Biochemist: The target is large ribosomal subunit protein uL22 from the Microgenomates group: MEIIAKSTFIRPTPRKLRLVADQIRGLGVAQAEAILKNLNKQGAKPLLMVLKQGIGNAVNNFKLNKDNLRIKQLEIGEGPRMKRTRFVSRGRVHQIQKRLSHIKMVLEEGEKNGTKS

The starting antibody Fv, numbered sequentially along each chain, is: VH: QVQLVQSGAEVKKPGASVKVSCRASGYTFEYYDISWVRQAPGQGLEWMGWIHPFLDESDYSQKLQGRVTMTTDTSTNTVYMELRTLQSDDTAVYYCARLGNFNLEVTGYNPEAVWGQGTTVTVSS VL: DVVMTQSPLSLPVTLGQPASISCRSSQSVVDGFGYTQLNWFQQGPGQSPRRLIYKVSNRDSGVPDRFSGSGSGTDFTLKISRVEAEDVGVYYCMQDYLTTSTFGGGTKVEIK

Modelled complex:
Amino acid sequence: MEIIAKSTFIRPTPRKLRLVADQIRGLGVAQAEAILKNLNKQGAKPLLMVLKQGIGNAVNNFKLNKDNLRIKQLEIGEGPRMKRTRFVSRGRVHQIQKRLSHIKMVLEEGEKNGTKS
Amino acid sequence: QVQLVQSGAEVKKPGASVKVSCRASGYTFEYYDISWVRQAPGQGLEWMGWIHPFLDESDYSQKLQGRVTMTTDTSTNTVYMELRTLQSDDTAVYYCARLGNFNLEVTGYNPEAVWGQGTTVTVSS
Amino acid sequence: DVVMTQSPLSLPVTLGQPASISCRSSQSVVDGFGYTQLNWFQQGPGQSPRRLIYKVSNRDSGVPDRFSGSGSGTDFTLKISRVEAEDVGVYYCMQDYLTTSTFGGGTKVEIK
């Protein structure tokens, strides 16, 4: 069973998010949670939020076992650019653009051994 | 049982600031943004901005950028909206709201939109 | 910011008759997953607003089926198939597809 959690228009750029995403892709959710909680990177908070929401839905709404959940798929999509204001000299305003991101995370209940049915 | 309970009415003079609180209950506060919407007497709804407690992110309407600041206190599940340099046309009812699926979608989940009761702010000389 | 333009400003309606409210966005409001983030809100006299419709056409919980939303691109419509006395109030469209949101100017529905 797959649980999909998506978040759109996330502030960290796709590059920043992908660096963090690469550290947790394919992991069990408990291990991924621990990494994200202790990671001092801009992308860690949005990914942790999406992970926690996906876990919460899986456990509370679909009665899945958290210990068996893993990140099956984790994609970082490119969104539109958002203008940001930055002061570059006294009294002057400089607009910069940063690309927003999308997160798609798919959780699934891991199979211990695929054994019998 | 999701509730947003706002602080009481305020009367201010031009040039002052106002800070309105919005206490949330009945859901996991950190995981949802809270928006602020105001309505001047006899006028329509005006979106002011939002803040996300966990992400520590906010954005504001272009009109209010520079005069408004939103903060959160996760220990009390409370959002604050501060509007500075008040003018008479800032007289309005100020609502906090959790408007639902903003920026997040999870399988089989669509959170209900919930509004606070409103806080009347009157700016008069 | 995305500008949301509603029409009409005022809509007097006879009980039991249909009502139709238009909303136009100044640009596309489709999010990164292909959903059109266009919502409709209702505000009765002296009340806080409530959401009626999200993502163009989905009724919120407890909203009567006489309310329906439709539209595509930049043009959207809220319809009330048979207006009841309790439907009096102001209706707003709202976009929330990016990091900011905007309301339309509102349409006041009255019984004539």

Structural biologist: All the structures and outcomes here are predictions, not experimental measurements.

Biochemist: The first mutant has heavy-chain Asn103Val, Glu105Gln and Val106Pro. What do the original residues touch?

Structural biologist: Within CDR-H3, Asn103 and Glu105 form backbone-to-backbone hydrogen bonds with target Thr8 and Lys6, while Val106 lies against target Ala5 and Asn57. The mutant ranks lower than the start, with no reliable binding geometry. Proline may distort this pairing with the target's strand.

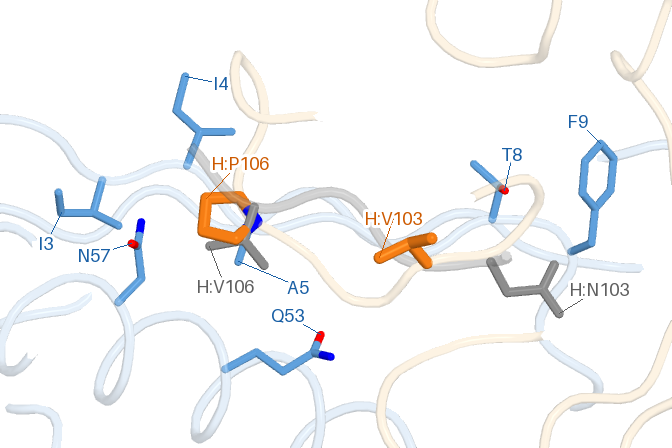
Heavy-chain Val106Pro and Asn103Val near target Ala5, Thr8 and Asn57, with old side chains gray, new ones orange and target residues blue. Only one of the repeated predictions is pictured each time, with dashes for its possible hydrogen bonds; the description keeps to bonds found in a majority of the models.

Biochemist: What about heavy-chain Tyr31Gln and Glu105Asp with light-chain Leu98Asp?

Structural biologist: Tyr31 rests on the target helix at Lys52 and Gln53, Glu105 pairs with target Lys6, and Leu98 touches target Phe9. The combination is predicted to be harmful. Its placement is uncertain, but exchanging bulky, hydrophobic side chains for polar ones could weaken packing.

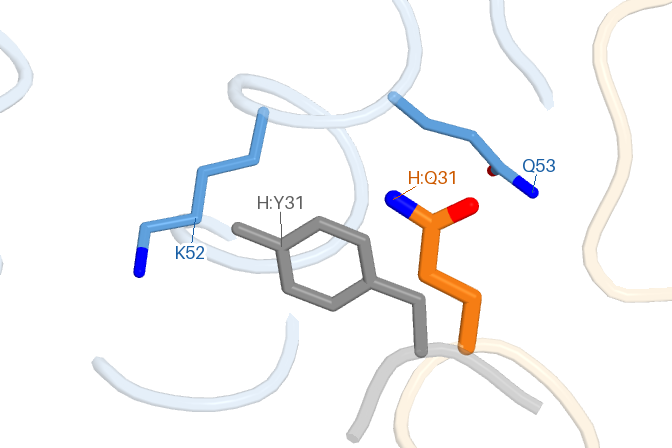
Heavy-chain Tyr31Gln beside target Lys52 and Gln53.

Biochemist: And heavy-chain Phe54Asp and Asn110Tyr with light-chain Gly32Asp?

Structural biologist: Phe54 in CDR-H2 covers target Lys45, Leu48 and Met49. Asn110 has no consistent contact, and Gly32 grazes target Thr8, Phe9 and His102. These substitutions are expected to hurt, and leave the docking unresolved. Aspartate probably replaces a ring poorly on that largely nonpolar helical patch.

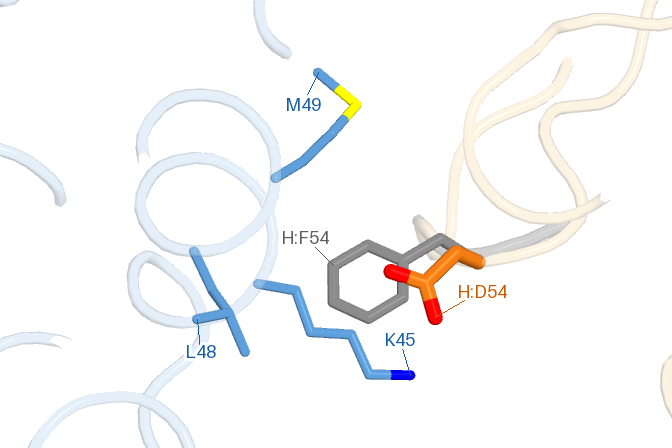
Heavy-chain Phe54Asp overlaid on the earlier pose, by target Lys45, Leu48 and Met49.

Biochemist: How do heavy-chain Ser58Thr and Asp59Ile fare with light-chain Tyr97Gly?

Structural biologist: Target Arg11 hydrogen-bonds to Ser58's backbone and forms a salt bridge with Asp59, while Tyr97 leans on target Phe9. This mutant ranks lower. No dependable pose emerges, though losing the charge pair or the aromatic ring could explain the drop.

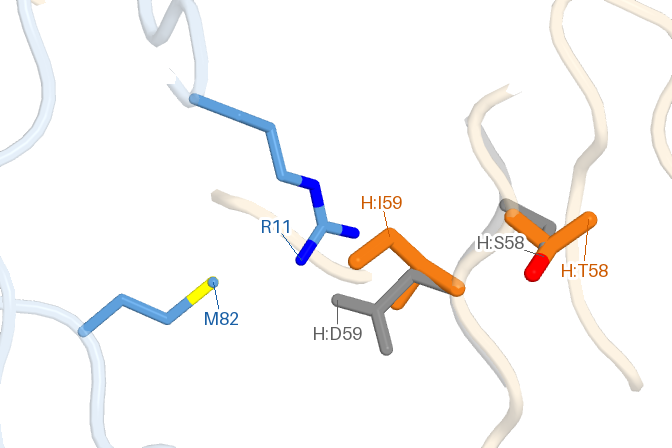
Heavy-chain Asp59Ile and Ser58Thr overlaid on the earlier pose, near target Arg11 and Met82.

Biochemist: Take heavy-chain Leu55Asp, Ser58Asn and Leu104Val.

Structural biologist: Leu55 nestles against target Lys45, Pro46 and Met49, Ser58 bonds to target Arg11, and Leu104 meets target Gln53. The set is predicted to be harmful, so the start remains the incumbent. The new contacts are unclear, but aspartate may suit proline and methionine neighbors badly, and valine has less reach than leucine.

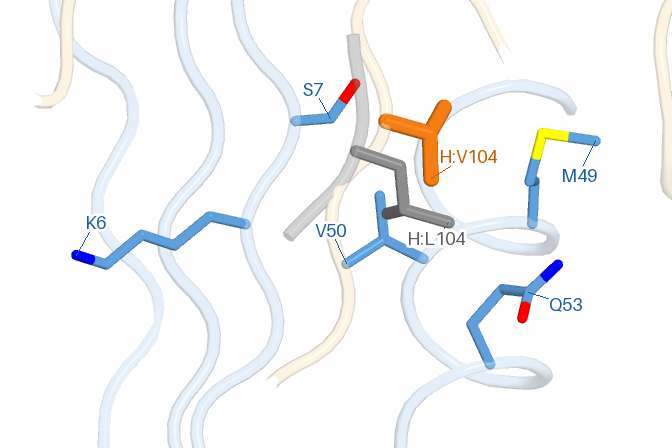
Heavy-chain Leu104Val near target Met49, Val50 and Gln53.

Biochemist: What happens with heavy-chain Asn103Gln plus light-chain Gly32Pro and Leu98Gly?

Structural biologist: Asn103 pairs with target Thr8, Gly32 skims target Thr8, Phe9 and His102, and Leu98 contacts target Phe9. The mutant ranks higher and becomes the incumbent. Pro32 now sits against Phe9 and His102, whereas Gln103 only brushes target Lys6 and Gly98 only brushes Phe9. Light-chain Phe33 loses target Ser7. Proline may add nonpolar surface and stiffen CDR-L1, although its contribution isn't isolated.

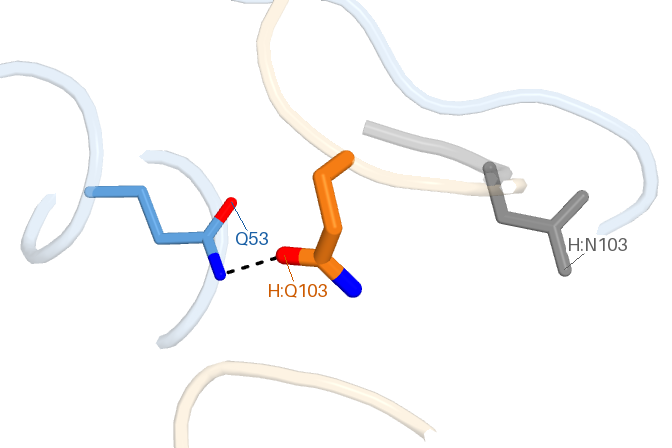
Heavy-chain Asn103Gln near target Gln53, with the old binder overlaid on the new pose.

Biochemist: On that background, what of heavy-chain His52Leu and Val106Ile with light-chain Pro32Ala?

Structural biologist: His52 touches target Met49, Val106 touches target Asn57, and Pro32 meets target Phe9 and His102. The result ranks far lower, without a trustworthy pose. Isoleucine might crowd the space between the target's strand and helix, and alanine gives up proline's rigidity.

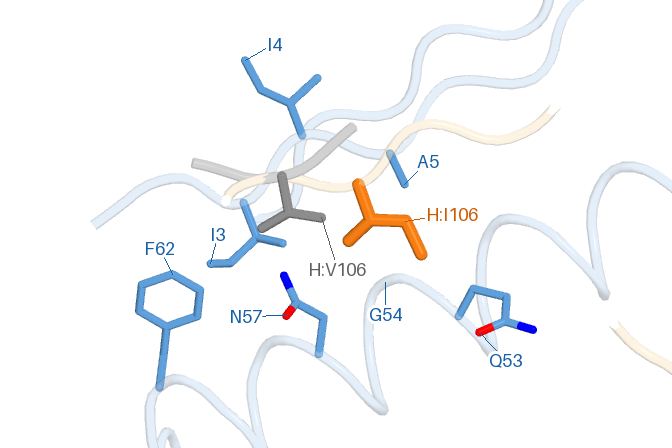
Heavy-chain Val106Ile among target Ala5, Gln53 and Asn57.

Biochemist: And heavy-chain Tyr31Asn, His52Ser and Leu104Phe?

Structural biologist: In the incumbent, Tyr31 lies on target Met49 and Lys52, its backbone bonded to target Gln53. His52 also meets Met49, and Leu104 meets Gln53. Together the substitutions are expected to hurt. Phe104 reaches target Ser7, Met49 and Val50, but Asn31 merely grazes the helix and Ser52 has no lasting contact. Removing those rings may cost more than phenylalanine adds.

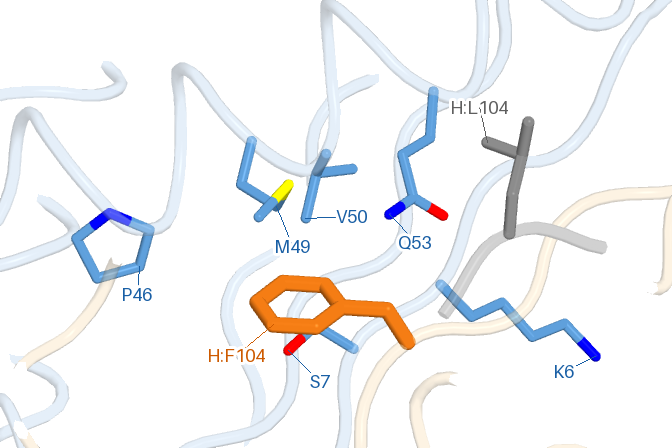
Heavy-chain Leu104Phe near target Ser7, Met49 and Val50, with the old binder overlaid on the new pose.

Biochemist: Consider heavy-chain Asp56Glu, Phe102Leu and Asn110His.

Structural biologist: None of the original residues touches the target consistently. The trio is predicted to be helpful, giving a new incumbent. Glu56 forms a salt bridge with target Lys45, Leu102 settles against target Phe9, and His110 stays uninvolved. Heavy-chain Thr107 also gains target Phe62, and light-chain Asp31 gains Phe9. Glutamate's extra length plausibly brings its charge within reach, while leucine may fit better than a rigid ring.

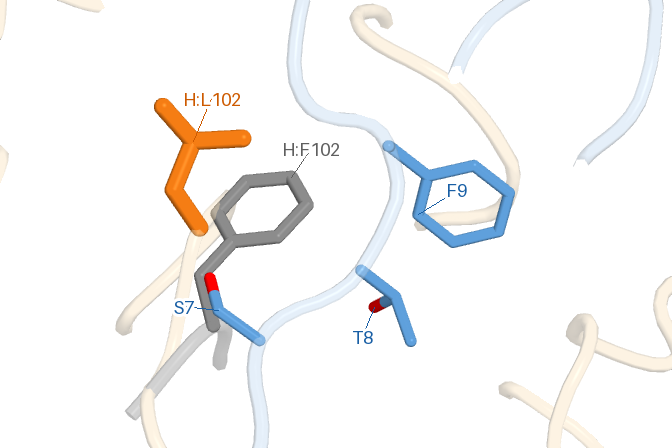
Heavy-chain Phe102Leu beside target Ser7, Thr8 and Phe9.

Biochemist: What about heavy-chain Ser58Arg and Tyr109Glu with light-chain Gly98Ser?

Structural biologist: Ser58's backbone bonds to target Arg11, Tyr109 lightly touches target Asn57 and Asn61, and Gly98 skims target Phe9. This mutant ranks far lower and has no clear docking. Arginine might repel Arg11, but those modest contacts don't explain so large a fall.

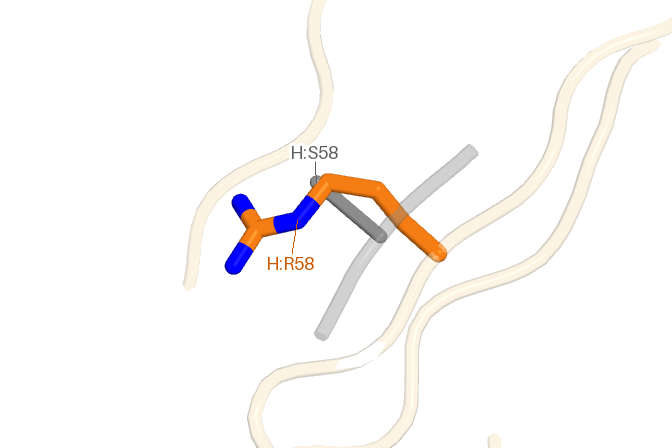
Heavy-chain Ser58Arg, with no target residue close enough to be drawn.

Biochemist: How about heavy-chain Thr107Leu with light-chain Tyr97Arg and Gly98Ile?

Structural biologist: Thr107 touches target Ile3 and Phe62. Its backbone bonds to target Ile4 and Asn57, and its hydroxyl also bonds to Ile4's backbone. Tyr97 lies against target Phe9 and Pro80, with Gly98 just reaching Phe9. The substitutions are expected to hurt badly. The geometry is unresolved, but leucine cannot supply that hydroxyl, and arginine puts charge beside nonpolar rings.

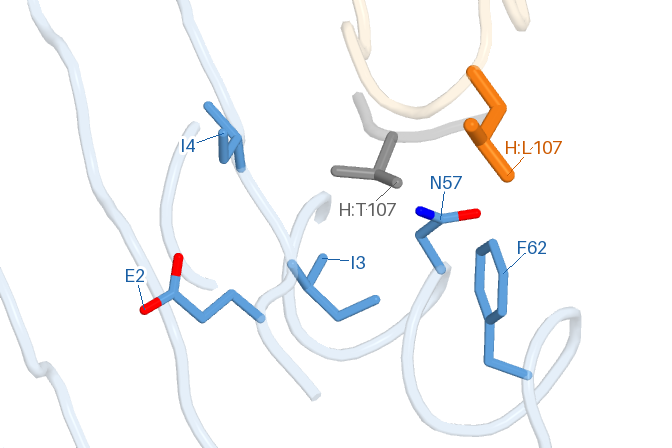
Heavy-chain Thr107Leu overlaid on the earlier pose, near target Ile3, Ile4, Asn57 and Phe62.

Biochemist: And heavy-chain Phe54Tyr, Glu57Met and Gly100Asn?

Structural biologist: Phe54 covers target Lys45, Leu48 and Met49, Glu57 lies along target Arg11, and Gly100 has no stable contact. The mutant ranks far higher and takes over as incumbent. Tyr54 keeps Lys45 and Met49, Met57 still lies along Arg11, and Asn100 makes no steady contact. Light-chain Gln37 gains target Phe9. Meanwhile heavy-chain His52 loses Met49, heavy-chain Asp59 loses its Arg11 salt bridge, and light-chain Phe33 loses target Lys6.

Methionine may suit arginine's hydrocarbon stem, and asparagine could shape CDR-H3, but the contacts don't account for a gain this large.

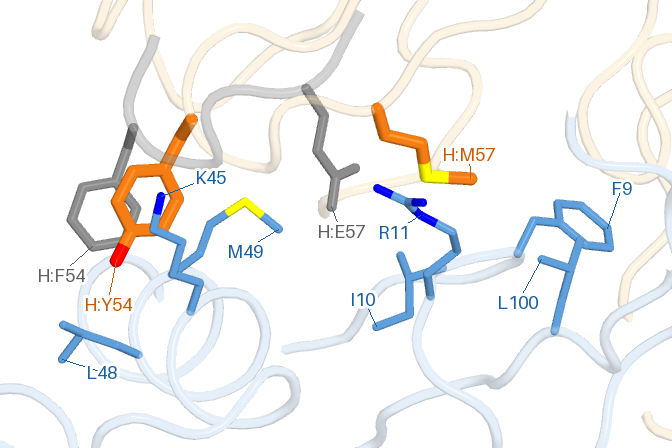
Heavy-chain Phe54Tyr and Glu57Met near target Arg11, Lys45 and Met49.

Biochemist: What comes of heavy-chain Tyr31Asn and Tyr32Trp with light-chain Thr99Ser?

Structural biologist: Tyr31 spans target Met49, Lys52 and Gln53, Tyr32 hydrogen-bonds to Gln53, and Thr99 touches target Met82 and Leu100. The combination is predicted to be harmful. Asn31 again only grazes the helix, and Trp32 meets Gln53 without the hydrogen bond. Ser99 keeps Met82 and bonds to target Arg11, but loses Leu100.

Heavy-chain Leu102 also loses a backbone bond to target Thr8. Those losses apparently outweigh the restored heavy-chain His52 and Asp59 contacts and a new one between heavy-chain Gln103 and target Phe9.

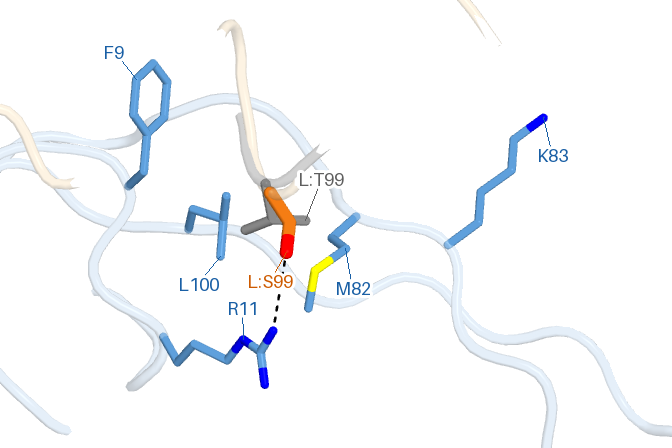
Light-chain Thr99Ser near target Arg11, Met82 and Leu100.

Biochemist: And heavy-chain Tyr32Phe and Glu56Met with light-chain Thr99Val?

Structural biologist: Tyr32 bonds to target Gln53, Glu56 pairs with target Lys45, and Thr99 rests on target Met82 and Leu100. This one ranks far lower. Val99 preserves the packing, but Phe32 disengages, Met56 scarcely reaches Lys45, and light-chain Gln37 loses target Phe9. The missing hydroxyl at 32 and charge at 56 are plausible causes, since neither replacement can make the original polar interaction.

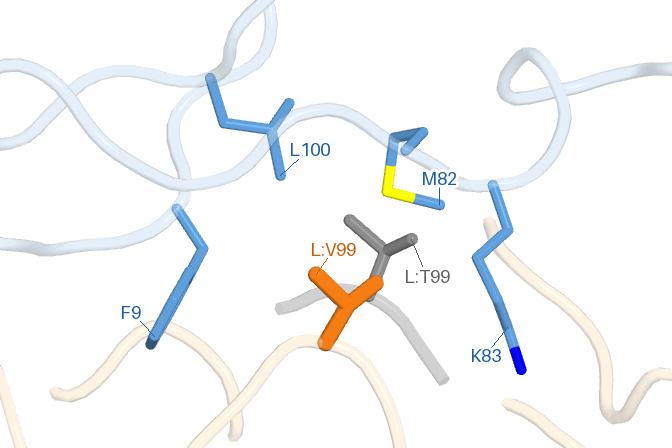
Light-chain Thr99Val near target Phe9, Met82 and Leu100.

Biochemist: Which design is best overall?

Structural biologist: The one carrying heavy-chain Phe54Tyr, Asp56Glu, Glu57Met, Gly100Asn, Phe102Leu, Asn103Gln and Asn110His, with light-chain Gly32Pro and Leu98Gly. It ranks far higher than the start, and its interface is confidently predicted: VH: QVQLVQSGAEVKKPGASVKVSCRASGYTFEYYDISWVRQAPGQGLEWMGWIHPYLEMSDYSQKLQGRVTMTTDTSTNTVYMELRTLQSDDTAVYYCARLNNLQLEVTGYHPEAVWGQGTTVTVSS VL: DVVMTQSPLSLPVTLGQPASISCRSSQSVVDPFGYTQLNWFQQGPGQSPRRLIYKVSNRDSGVPDRFSGSGSGTDFTLKISRVEAEDVGVYYCMQDYGTTSTFGGGTKVEIK

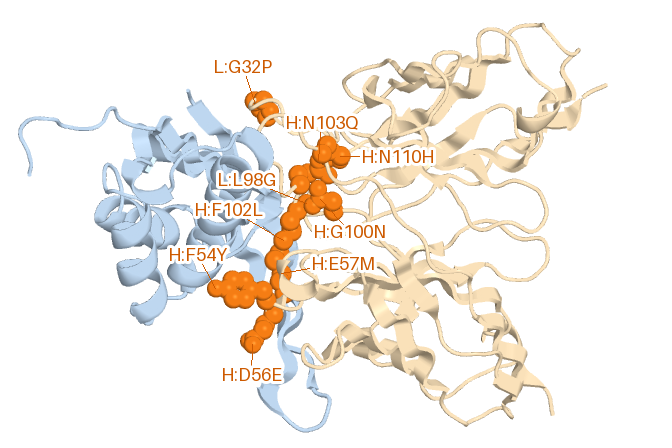
The final complex, with the target pale blue, the binder pale orange and side chains differing from the start as orange spheres.

Biochemist: So what does this target want from a binder?

Structural biologist: The predictions favor a CDR-H3 that pairs along the target's strand, with heavy-chain Leu102, Glu105 and Thr107 bonding backbone-to-backbone with target Thr8, Lys6 and Ile4. Compact valine suits heavy-chain 106, and threonine at 107 offers both a hydroxyl and packing against target Phe62.

The target helix around Met49 favors aromatic side chains at heavy-chain 31 and 54 and leucines at 55 and 104. Its polar residues are met by heavy-chain Tyr32, for target Gln53, and Glu56, for target Lys45. Target Phe9 takes nonpolar contact from heavy-chain Leu102 and light-chain Tyr97, while light-chain Thr99 covers target Met82 and Leu100. Target Arg11 accepts methionine at heavy-chain 57 without needing a salt bridge.

Because substitutions come in groups, individual preferences remain inferences. Still, the predictions argue against proline in the strand-pairing segment, aspartate on the nonpolar helical patch, shrinking heavy-chain Tyr31 or light-chain Tyr97, and removing the polar groups at heavy-chain 32, 56 and 107.